# Redesigning an antibody against a Devosia DUF952 protein

The target was a DUF952 domain-containing protein from Devosia: MVYKIVSPGVWRLAQSSTAVPPMPVDQADGFIHLSTARQLNETLALHFAGRSEVVLLAVITSQIAGDLKWETSRGGDLFPHLYGVLPSQAIAWHQQIAVAVDGTCALPERVR

The starting binder was an antibody Fv: VH: QVQLQQSGPELEKPGASVKISCKASGYTSTSYFTNWVKQSHGKSLEWIGLIFHGNGKTSYNQKFRGKATLTVDKSSSTAYMDLLSLTSEDSAVYFCARNDYFDYYLEYWGSGTPVTVSS VL: DIELTQSPAIMSASPGEKVTMTCSASSSGGLIHWYQQKSGTSPKRWIYDAITLASGVPGRFSGSGSGNSYSLTISSVEAEDDATYYCQQYNEKRMTFGSGTKVEIK

A model of the two together, with the target as the first chain:
């Protein structure tokens, strides 16, 4: 599993279409930013602190494997980058979560 | 607390170029986009394009390709727009406006920079 | 080509009246957002993700719609609502603004 964080509005749109829409930063960089389970807490703290409603999407890695690349990014770590469309059917589950003002978040146990 | 401060009014002749600035203050993350929007007198808003402060990548409305050039200076948190080959049709108020990481709406707006091109 | 059509272009209302304006999108692939602009000022974020009021927006404002058709409603207008309202969509790598609905409070 790799993970994507979207707004509730973006998730509602994705449920009525064949694809999860790219975020502004995905458009700018030319690939969809994803995270591993270990990378989620830092990503949430850096970019989503104080957001009372975000939606965590669990992405089935095998359904995007053809376009998935692992590239060096923040801190020199390898991050999963999707060079293509994120199909709505590739989403195994979703969960609304809140990110505290200090950037902390209680992740679901199924995040592995 | 984010404020976008734009450069002052410009008066130019046809054929000239102008450079407009938009400086962000009041702290922000580095993951944000500066958009530029044109508003001619008594008319609607036209999106010109955006630039990502993280890597300088741009996206333009096709109508403004060749007319507008967007750049950033990361060290000063300042975005720039150059308008080239000015005509009277370029006379307008130009706004900078900002969205961040996953928001497609423009949360913060500058006060606007009037540009007048003499006929 | 992506277009947002707003209707009406101009409307007048007396204080206490209910007003509704519409935004029709040529594409259903993006979320609709609304901005209020008063004469001589910058636009302000007003309603985002079609239905969510921005901070500080009075509760008399509401947004609705889905697909290609969206509305902004003021349940009981007040003098301070005299402004132009713009819808906006991001879709297919561009931001598009509607032509605006000017609300004049008499």
């Amino acid at each position: 599993m790799v993970y994507k964080i979207v707004s509730p509005g973006v998730w509602r749109l994705a449920q009525s279409s064949t694809a999860v829409p790219p975020m502004p930063v995905d458009q700018a960089d030319g690939f969809i930013h994803l995270s591993t389970a270990r990378q989620l807490n830092e990503t949430l703290a850096l970019h989503f602190a104080g957001r009372s409603e975000v939606v965590l999407l669990a992405v089935i890695t095998s359904q995007i494997a053809g376009d998935l690349k692992w590239e060096t990014s923040r801190g020199g770590d390898l991050f999963p980058h999707l060079y293509g469309v994120l199909p709505s059917q590739a989403i195994a589950w979703h969960q609304q979560i809140a990110v505290a003002v200090d950037g902390t978040c209680a992740l679901p146990e199924r995040v592995r | 607390q984010v404020q976008l401060q734009q450069s002052g009014p410009e008066l130019e002749k046809p054929g000239a170029s102008v450079k407009i600035s938009c400086k962000a203050s009041g702290y922000t993350s580095t993951s944000y986009f500066t958009n530029w929007v044109k508003q001619s007198h008594g008319k609607s808003l036209e999106w010109i394009g955006l630039i990502f402060h993280g890597n300088g990548k741009t996206s333009y409305n096709q109508k403004f390709r060749g007319k507008a050039t967007l750049t950033v200076d990361k060290s000063s948190s300042t975005a720039y727009m150059d308008l080239l080959s000015l005509t009277s049709e370029d006379s307008a108020v130009y706004f900078c406006a900002r969205n961040d990481y996953f928001d497609y709406y423009l949360e913060y707006w500058g006060s606007g920079t009037p540009v007048t091109v003499s006929s | 080509d992506i277009e947002l059509t707003q209707s009406p272009a101009i409307m007048s209302a007396s204080p206490g009246e209910k007003v509704t304006m519409t935004c029709s999108a040529s594409s259903s692939g993006g979320l609709i957002h609304w901005y209020q602009q008063k004469s001589g000022t910058s636009p302000k974020r007003w309603i985002y993700d079609a239905i969510t009021l921005a901070s500080g927006v009075p509760g008399r404002f509401s947004g609705s719609g889905s697909g290609n058709s969206y509305s902004l409603t003021i349940s009981s207008v007040e003098a301070e609502d005299d402004a132009t309202y713009y819808c906006q969509q991001y879709n297919e790598k561009r931001m598009t603004f509607g032509s605006g609905t000017k609300v004049e409070i008499k």

Binder residues are marked HC (heavy chain) or LC (light chain) and numbered sequentially along each chain. Unmarked residues belong to the target. The site comprised the stretch from Pro21 to Asp29, a patch between Ser7 and Leu13, and His47, Phe48 and Arg51. All structures and binding effects here were computed, and none is an experimental result.

Each design was made from, and compared with, the best so far, called the parent.

## 1. HC Tyr104 to Gln

HC Tyr104, in CDR-H3, rested against Pro24. With glutamine there, predicted binding was essentially unchanged, and the parent stayed. Glutamine also lay against Pro24, suggesting that this contact did not require an aromatic ring.

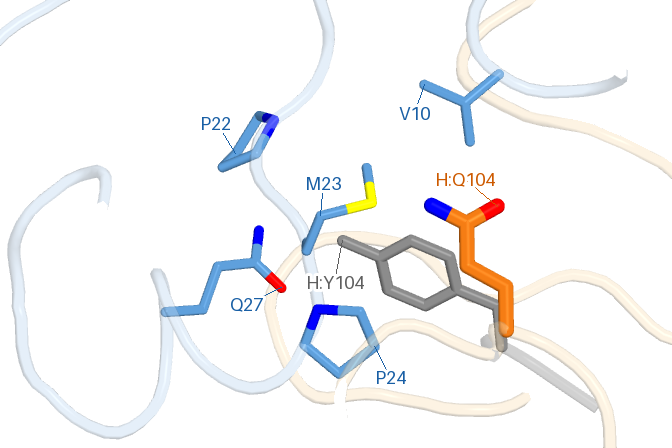
HC Tyr104 to Gln near Met23, Pro24 and Gln27, with the old side chain gray, the new one orange and target residues blue. Throughout, dashed lines are the polar contacts of just the one model drawn; only those that persist from model to model count as bonds in the text.

## 2. HC Phe52 to Tyr

In CDR-H2, HC Phe52 covered Val25 and Ala28. The substitution was predicted to boost binding and was carried forward. Tyrosine kept the same nonpolar contacts and its hydroxyl showed no target partner, leaving the gain unexplained.

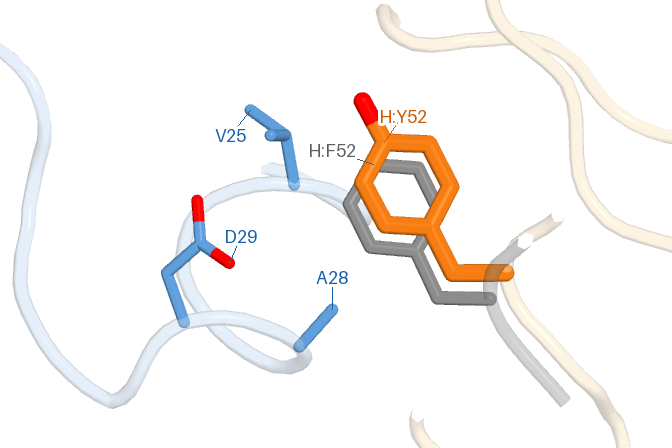
HC Phe52 to Tyr beside Val25, Ala28 and Asp29.

## 3. HC Phe33 to Leu, HC Tyr104 to Val, LC Gly29 to Phe, LC Tyr90 to Asn

HC Phe33, in CDR-H1, spanned Pro24, Val25 and Ala28, and HC Tyr104 met Pro24. LC Gly29 grazed Leu13, as LC Tyr90 did Gln27. The design came out far behind in the prediction.

HC Val104 packed against Met23 and Pro24, and LC Phe29 against Pro22, but HC Leu33 and LC Asn90 made only glancing contacts. Losing the broad HC Phe33 ring may have outweighed the new packing.

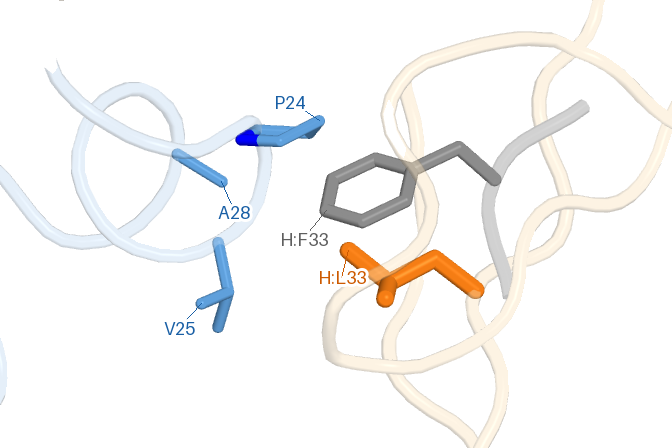
HC Phe33 to Leu beside Pro24, Val25 and Ala28.

## 4. HC Asn99 to Tyr, HC Phe102 to Tyr, HC Tyr104 to Val, LC Asp49 to Gln

HC Asn99 skimmed Pro24, where HC Tyr104 rested. HC Phe102 sat among residues including Met23, Phe48 and Val54, and LC Asp49 met Gly9. Predicted binding was much weaker.

HC Tyr102 left Met23 and hydrogen-bonded to the Glu53 backbone. HC Tyr99 and HC Val104 lay on Pro24, while LC Gln49 bonded to Ser7, Gly9 and Arg12. These contacts did not readily explain the setback.

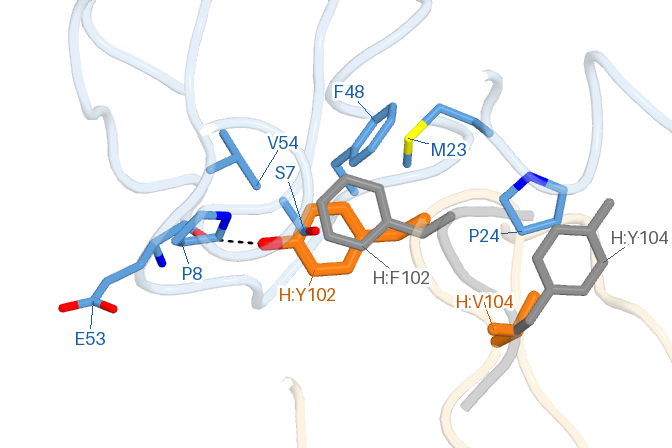
HC Phe102 to Tyr and HC Tyr104 to Val near Met23, Pro24, Phe48 and Glu53.

## 5. LC Lys93 to Leu

LC Lys93, in CDR-L3, scarcely reached Gln27. The leucine design was expected to be a stronger binder and became the parent.

Leucine settled against Gln27 and Ala28, a surface that probably suited a compact hydrophobic group better than a flexible, charged one. Elsewhere, HC Asn55 gained a hydrogen bond to the Ala28 backbone, and HC Asp103 a salt bridge to Arg51.

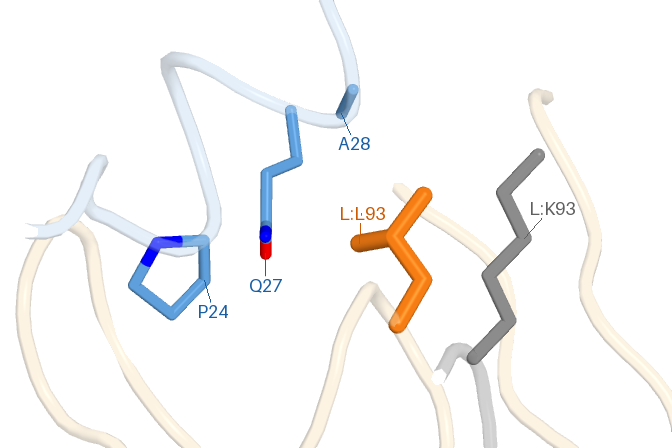
LC Lys93 to Leu near Gln27 and Ala28, with the old binder overlaid on the new pose.

## 6. HC Phe33 to Val, HC Asp100 to Ser, HC Tyr101 to His, LC Leu93 to Phe

HC Phe33 and LC Leu93 both touched Ala28, and HC Asp100 brushed Arg51. HC Tyr101 contacted Val25, His47 and Phe48, its backbone hydrogen-bonded to that of Val25. Together, the substitutions were predicted to diminish binding.

HC His101 let go of Val25, while HC Val33, HC Ser100 and LC Phe93 hardly reached the target. A looser hold on the Pro24 to Asp29 helix was a plausible cause.

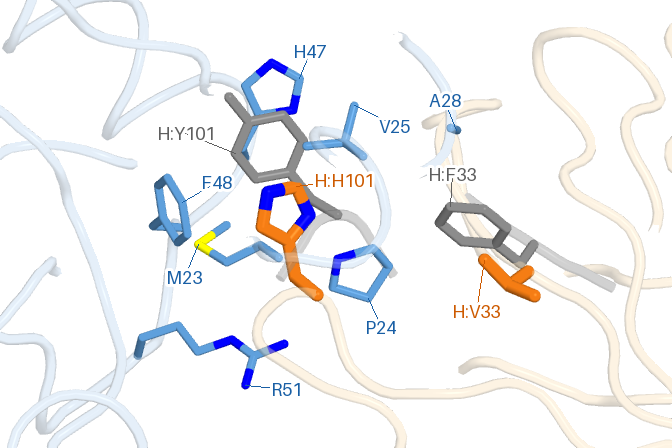
HC Tyr101 to His and HC Phe33 to Val near Pro24, Val25 and His47.

## 7. HC Phe33 to Tyr, HC Asp100 to Ala, HC Tyr101 to Pro, HC Phe102 to Tyr

HC Phe33 lay on Pro24 and Ala28, HC Asp100 grazed Arg51, and HC Tyr101 and HC Phe102 both touched Phe48. This design was expected to be a much weaker binder.

HC Pro101 retained only Val25, and HC Tyr102 shifted toward Val25 and His47. HC Tyr33 and HC Ala100 made faint contacts, and HC Asn55 lost its bonds to Ala28 and Asp29. Proline may have constrained the loop while the helix contacts loosened.

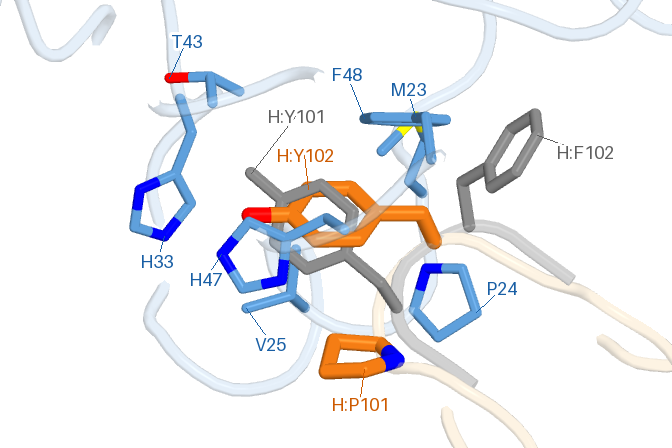
HC Phe102 to Tyr and HC Tyr101 to Pro near Val25, His47 and Phe48.

## 8. HC Ser29 to Tyr, HC Ser31 to Leu, HC Phe33 to Tyr, LC Ile51 to Tyr

Both serines lightly touched His47, HC Phe33 covered Pro24 and Ala28, and LC Ile51 met Arg12. In the prediction, the design fell far behind.

HC Leu31 packed against His47, LC Tyr51 kept Arg12, and HC Tyr29 found no lasting partner. As in design 7, HC Tyr33 only skimmed the helix and HC Asn55 lost its bonds, hinting that the added hydroxyl fitted poorly.

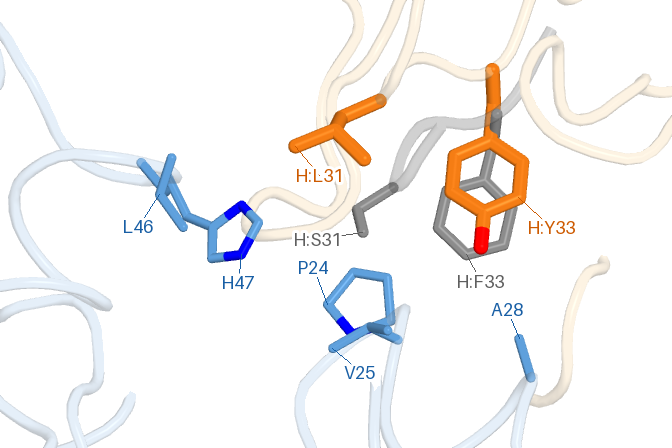
HC Phe33 to Tyr and HC Ser31 to Leu near Pro24, Ala28 and His47.

## 9. HC Phe102 to Lys, HC Glu107 to Pro, LC Tyr90 to Leu, LC Leu93 to Ser

HC Phe102 occupied a largely hydrophobic patch beside Arg51, which HC Glu107 just reached. LC Tyr90 and LC Leu93 both lay against Gln27. The combination was predicted to diminish binding sharply.

HC Lys102 bonded to the His47 backbone but brought positive charge close to Arg51, so repulsion probably contributed. LC Leu90 lost Gln27, LC Ser93 traded packing for hydrogen bonds to it, and HC Pro107 made no consistent contact.

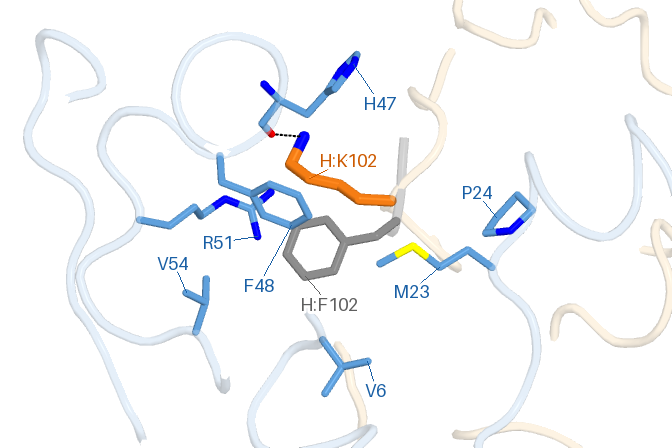
HC Phe102 to Lys near His47, Phe48 and Arg51.

## 10. HC Asn99 to Asp

HC Asn99 made only marginal contact with Pro24. With aspartate, predicted binding was weaker.

The new residue had no stable target partner, and the hydrogen bonds from HC Tyr101 to Val25 and HC Asn55 to Asp29 disappeared, although HC Tyr52 picked up Asp29. Because the side chain's shape hardly changed, its new charge may have unsettled CDR-H3.

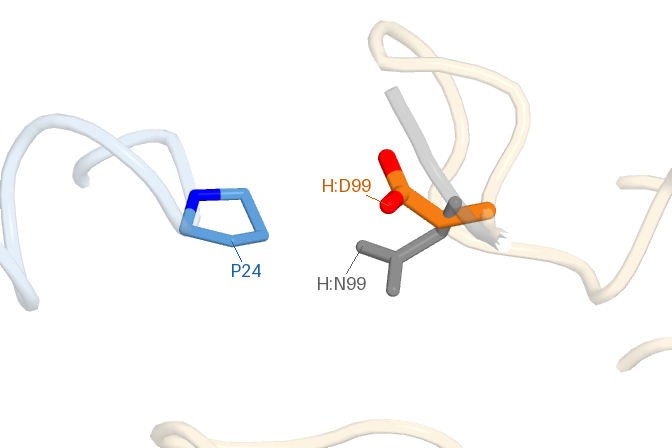
HC Asn99 to Asp near Pro24.

## 11. HC Asn99 to Gln, HC Tyr101 to Gln, HC Leu106 to Ile, LC Gly29 to Asn

HC Asn99 grazed Pro24, and HC Tyr101 touched Val25, His47 and Phe48. The other two residues had no regular target contact. The design came out ahead in the prediction, and all four substitutions were kept.

HC Gln101 preserved the packing and backbone bond with Val25 and hydrogen-bonded to His47. That polar pairing may have helped, though it was not tested alone. HC Phe102 also exchanged Ser7 and Arg51 for Val25 and His47, while the other new residues made little or no contact.

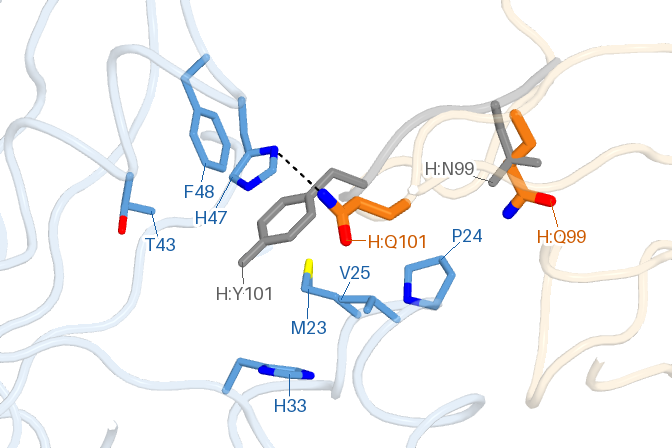
HC Tyr101 to Gln and HC Asn99 to Gln near Pro24, Val25 and His47.

## 12. HC Phe33 to Ile, HC Asp100 to Met, HC Tyr104 to Arg, LC Tyr90 to Val

All three aromatic residues pressed against Pro24, and HC Asp100 formed a salt bridge with Arg51. Predicted binding was far weaker than the parent's.

HC Arg104 held Pro24 and the Pro22 backbone, but HC Ile33 and LC Val90 largely withdrew, and neutral HC Met100 could not form the salt bridge. Lost packing and charge pairing probably both mattered.

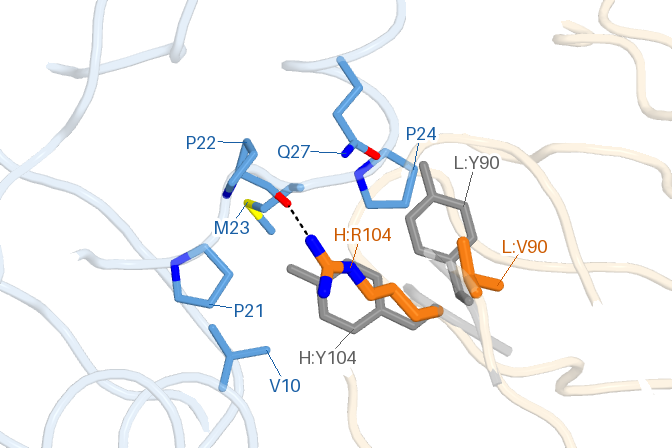
HC Tyr104 to Arg and LC Tyr90 to Val near Pro22, Pro24 and Gln27.

## 13. HC Ser29 to Phe, HC Ser31 to Asn, HC Gln101 to Lys, HC Asp103 to Glu

Neither serine had a lasting target partner. HC Gln101 engaged Val25 and His47, and HC Asp103 paired with Arg51. The prediction put this design about level with the parent, which was retained.

HC Lys101 kept Val25 and leaned on His47, and HC Glu103 maintained the salt bridge, so the main interactions apparently survived. HC Asn31 merely brushed Leu46 and His47, and HC Phe29 stayed clear.

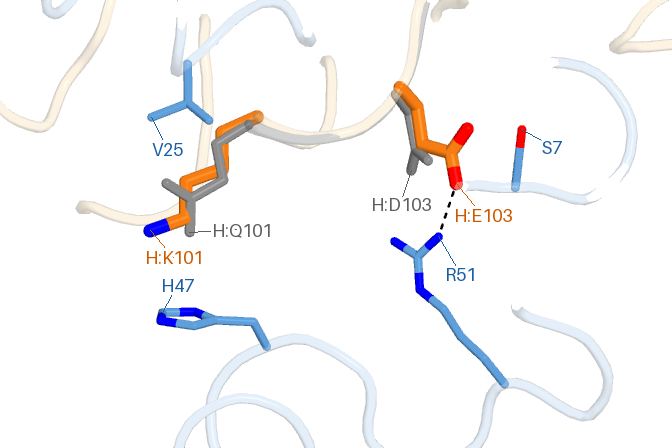
HC Gln101 to Lys and HC Asp103 to Glu near Val25, His47 and Arg51.

## 14. LC Leu93 to Ile

LC Leu93 rested on Gln27 and Ala28. Its isomer made little difference to predicted binding and was not adopted. Isoleucine kept only Gln27, and LC Tyr90 lost its hold on that residue. Hydrophobic character here seemingly mattered more than the exact contacts.

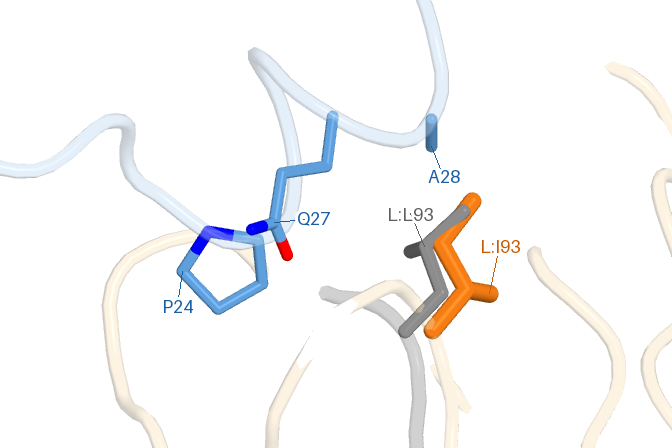
LC Leu93 to Ile beside Pro24, Gln27 and Ala28.

## 15. HC Thr34 to Ile, HC His53 to Asn, HC Phe102 to Tyr, LC Ala50 to Thr

Of these residues, only HC Phe102 consistently touched the target, at Met23, Val25, His47 and Phe48. The substitutions were predicted to boost binding and were kept.

HC Tyr102 had the same partners, the other three remained off the interface, and LC Asp49 gained a hydrogen bond to Ser7. Indirect loop adjustments may have helped, but no single substitution could be credited.

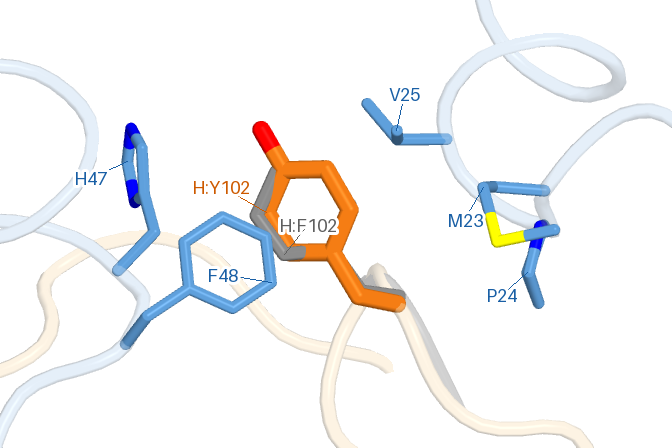
HC Phe102 to Tyr among Met23, Val25, His47 and Phe48.

## What this target wants from a binder

Design 15 was the best overall, with a confidently modelled interface and much stronger predicted binding than the starting antibody.

Its sequence was: VH: QVQLQQSGPELEKPGASVKISCKASGYTSTSYFINWVKQSHGKSLEWIGLIYNGNGKTSYNQKFRGKATLTVDKSSSTAYMDLLSLTSEDSAVYFCARQDQYDYYIEYWGSGTPVTVSS VL: DIELTQSPAIMSASPGEKVTMTCSASSSNGLIHWYQQKSGTSPKRWIYDTITLASGVPGRFSGSGSGNSYSLTISSVEAEDDATYYCQQYNELRMTFGSGTKVEIK

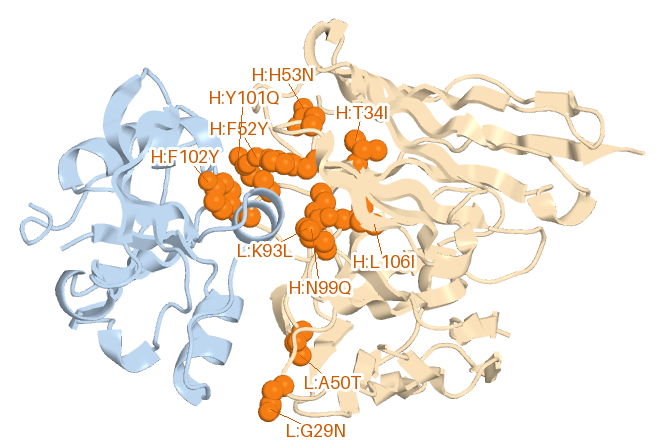
The final complex, with the target pale blue, the binder pale orange and side chains that differ from the start as orange spheres.

The predictions favored close packing around the Pro24 to Asp29 helix: phenylalanine at HC 33, tyrosine at HC 52 and LC 90, and leucine or isoleucine at LC 93. Hydrogen bonds from HC Asn55 to Asp29 and from the HC 101 backbone to Val25 accompanied that packing, while LC Leu31 and LC Asp49 covered the patch around Gly9.

In CDR-H3, the favored designs had a neutral amide at HC 99, glutamine or lysine at HC 101, an aromatic ring at HC 102 against Met23 and Phe48, and acidic residues at HC 100 and HC 103 facing Arg51. HC 104 remained tyrosine, although glutamine was tolerated early on.

The predictions disfavored aspartate at HC 99. Every design that replaced HC Phe33, shrank LC Tyr90 or put lysine at HC 102 beside Arg51 also came out behind, but those substitutions always arrived with others, so their individual costs remained uncertain.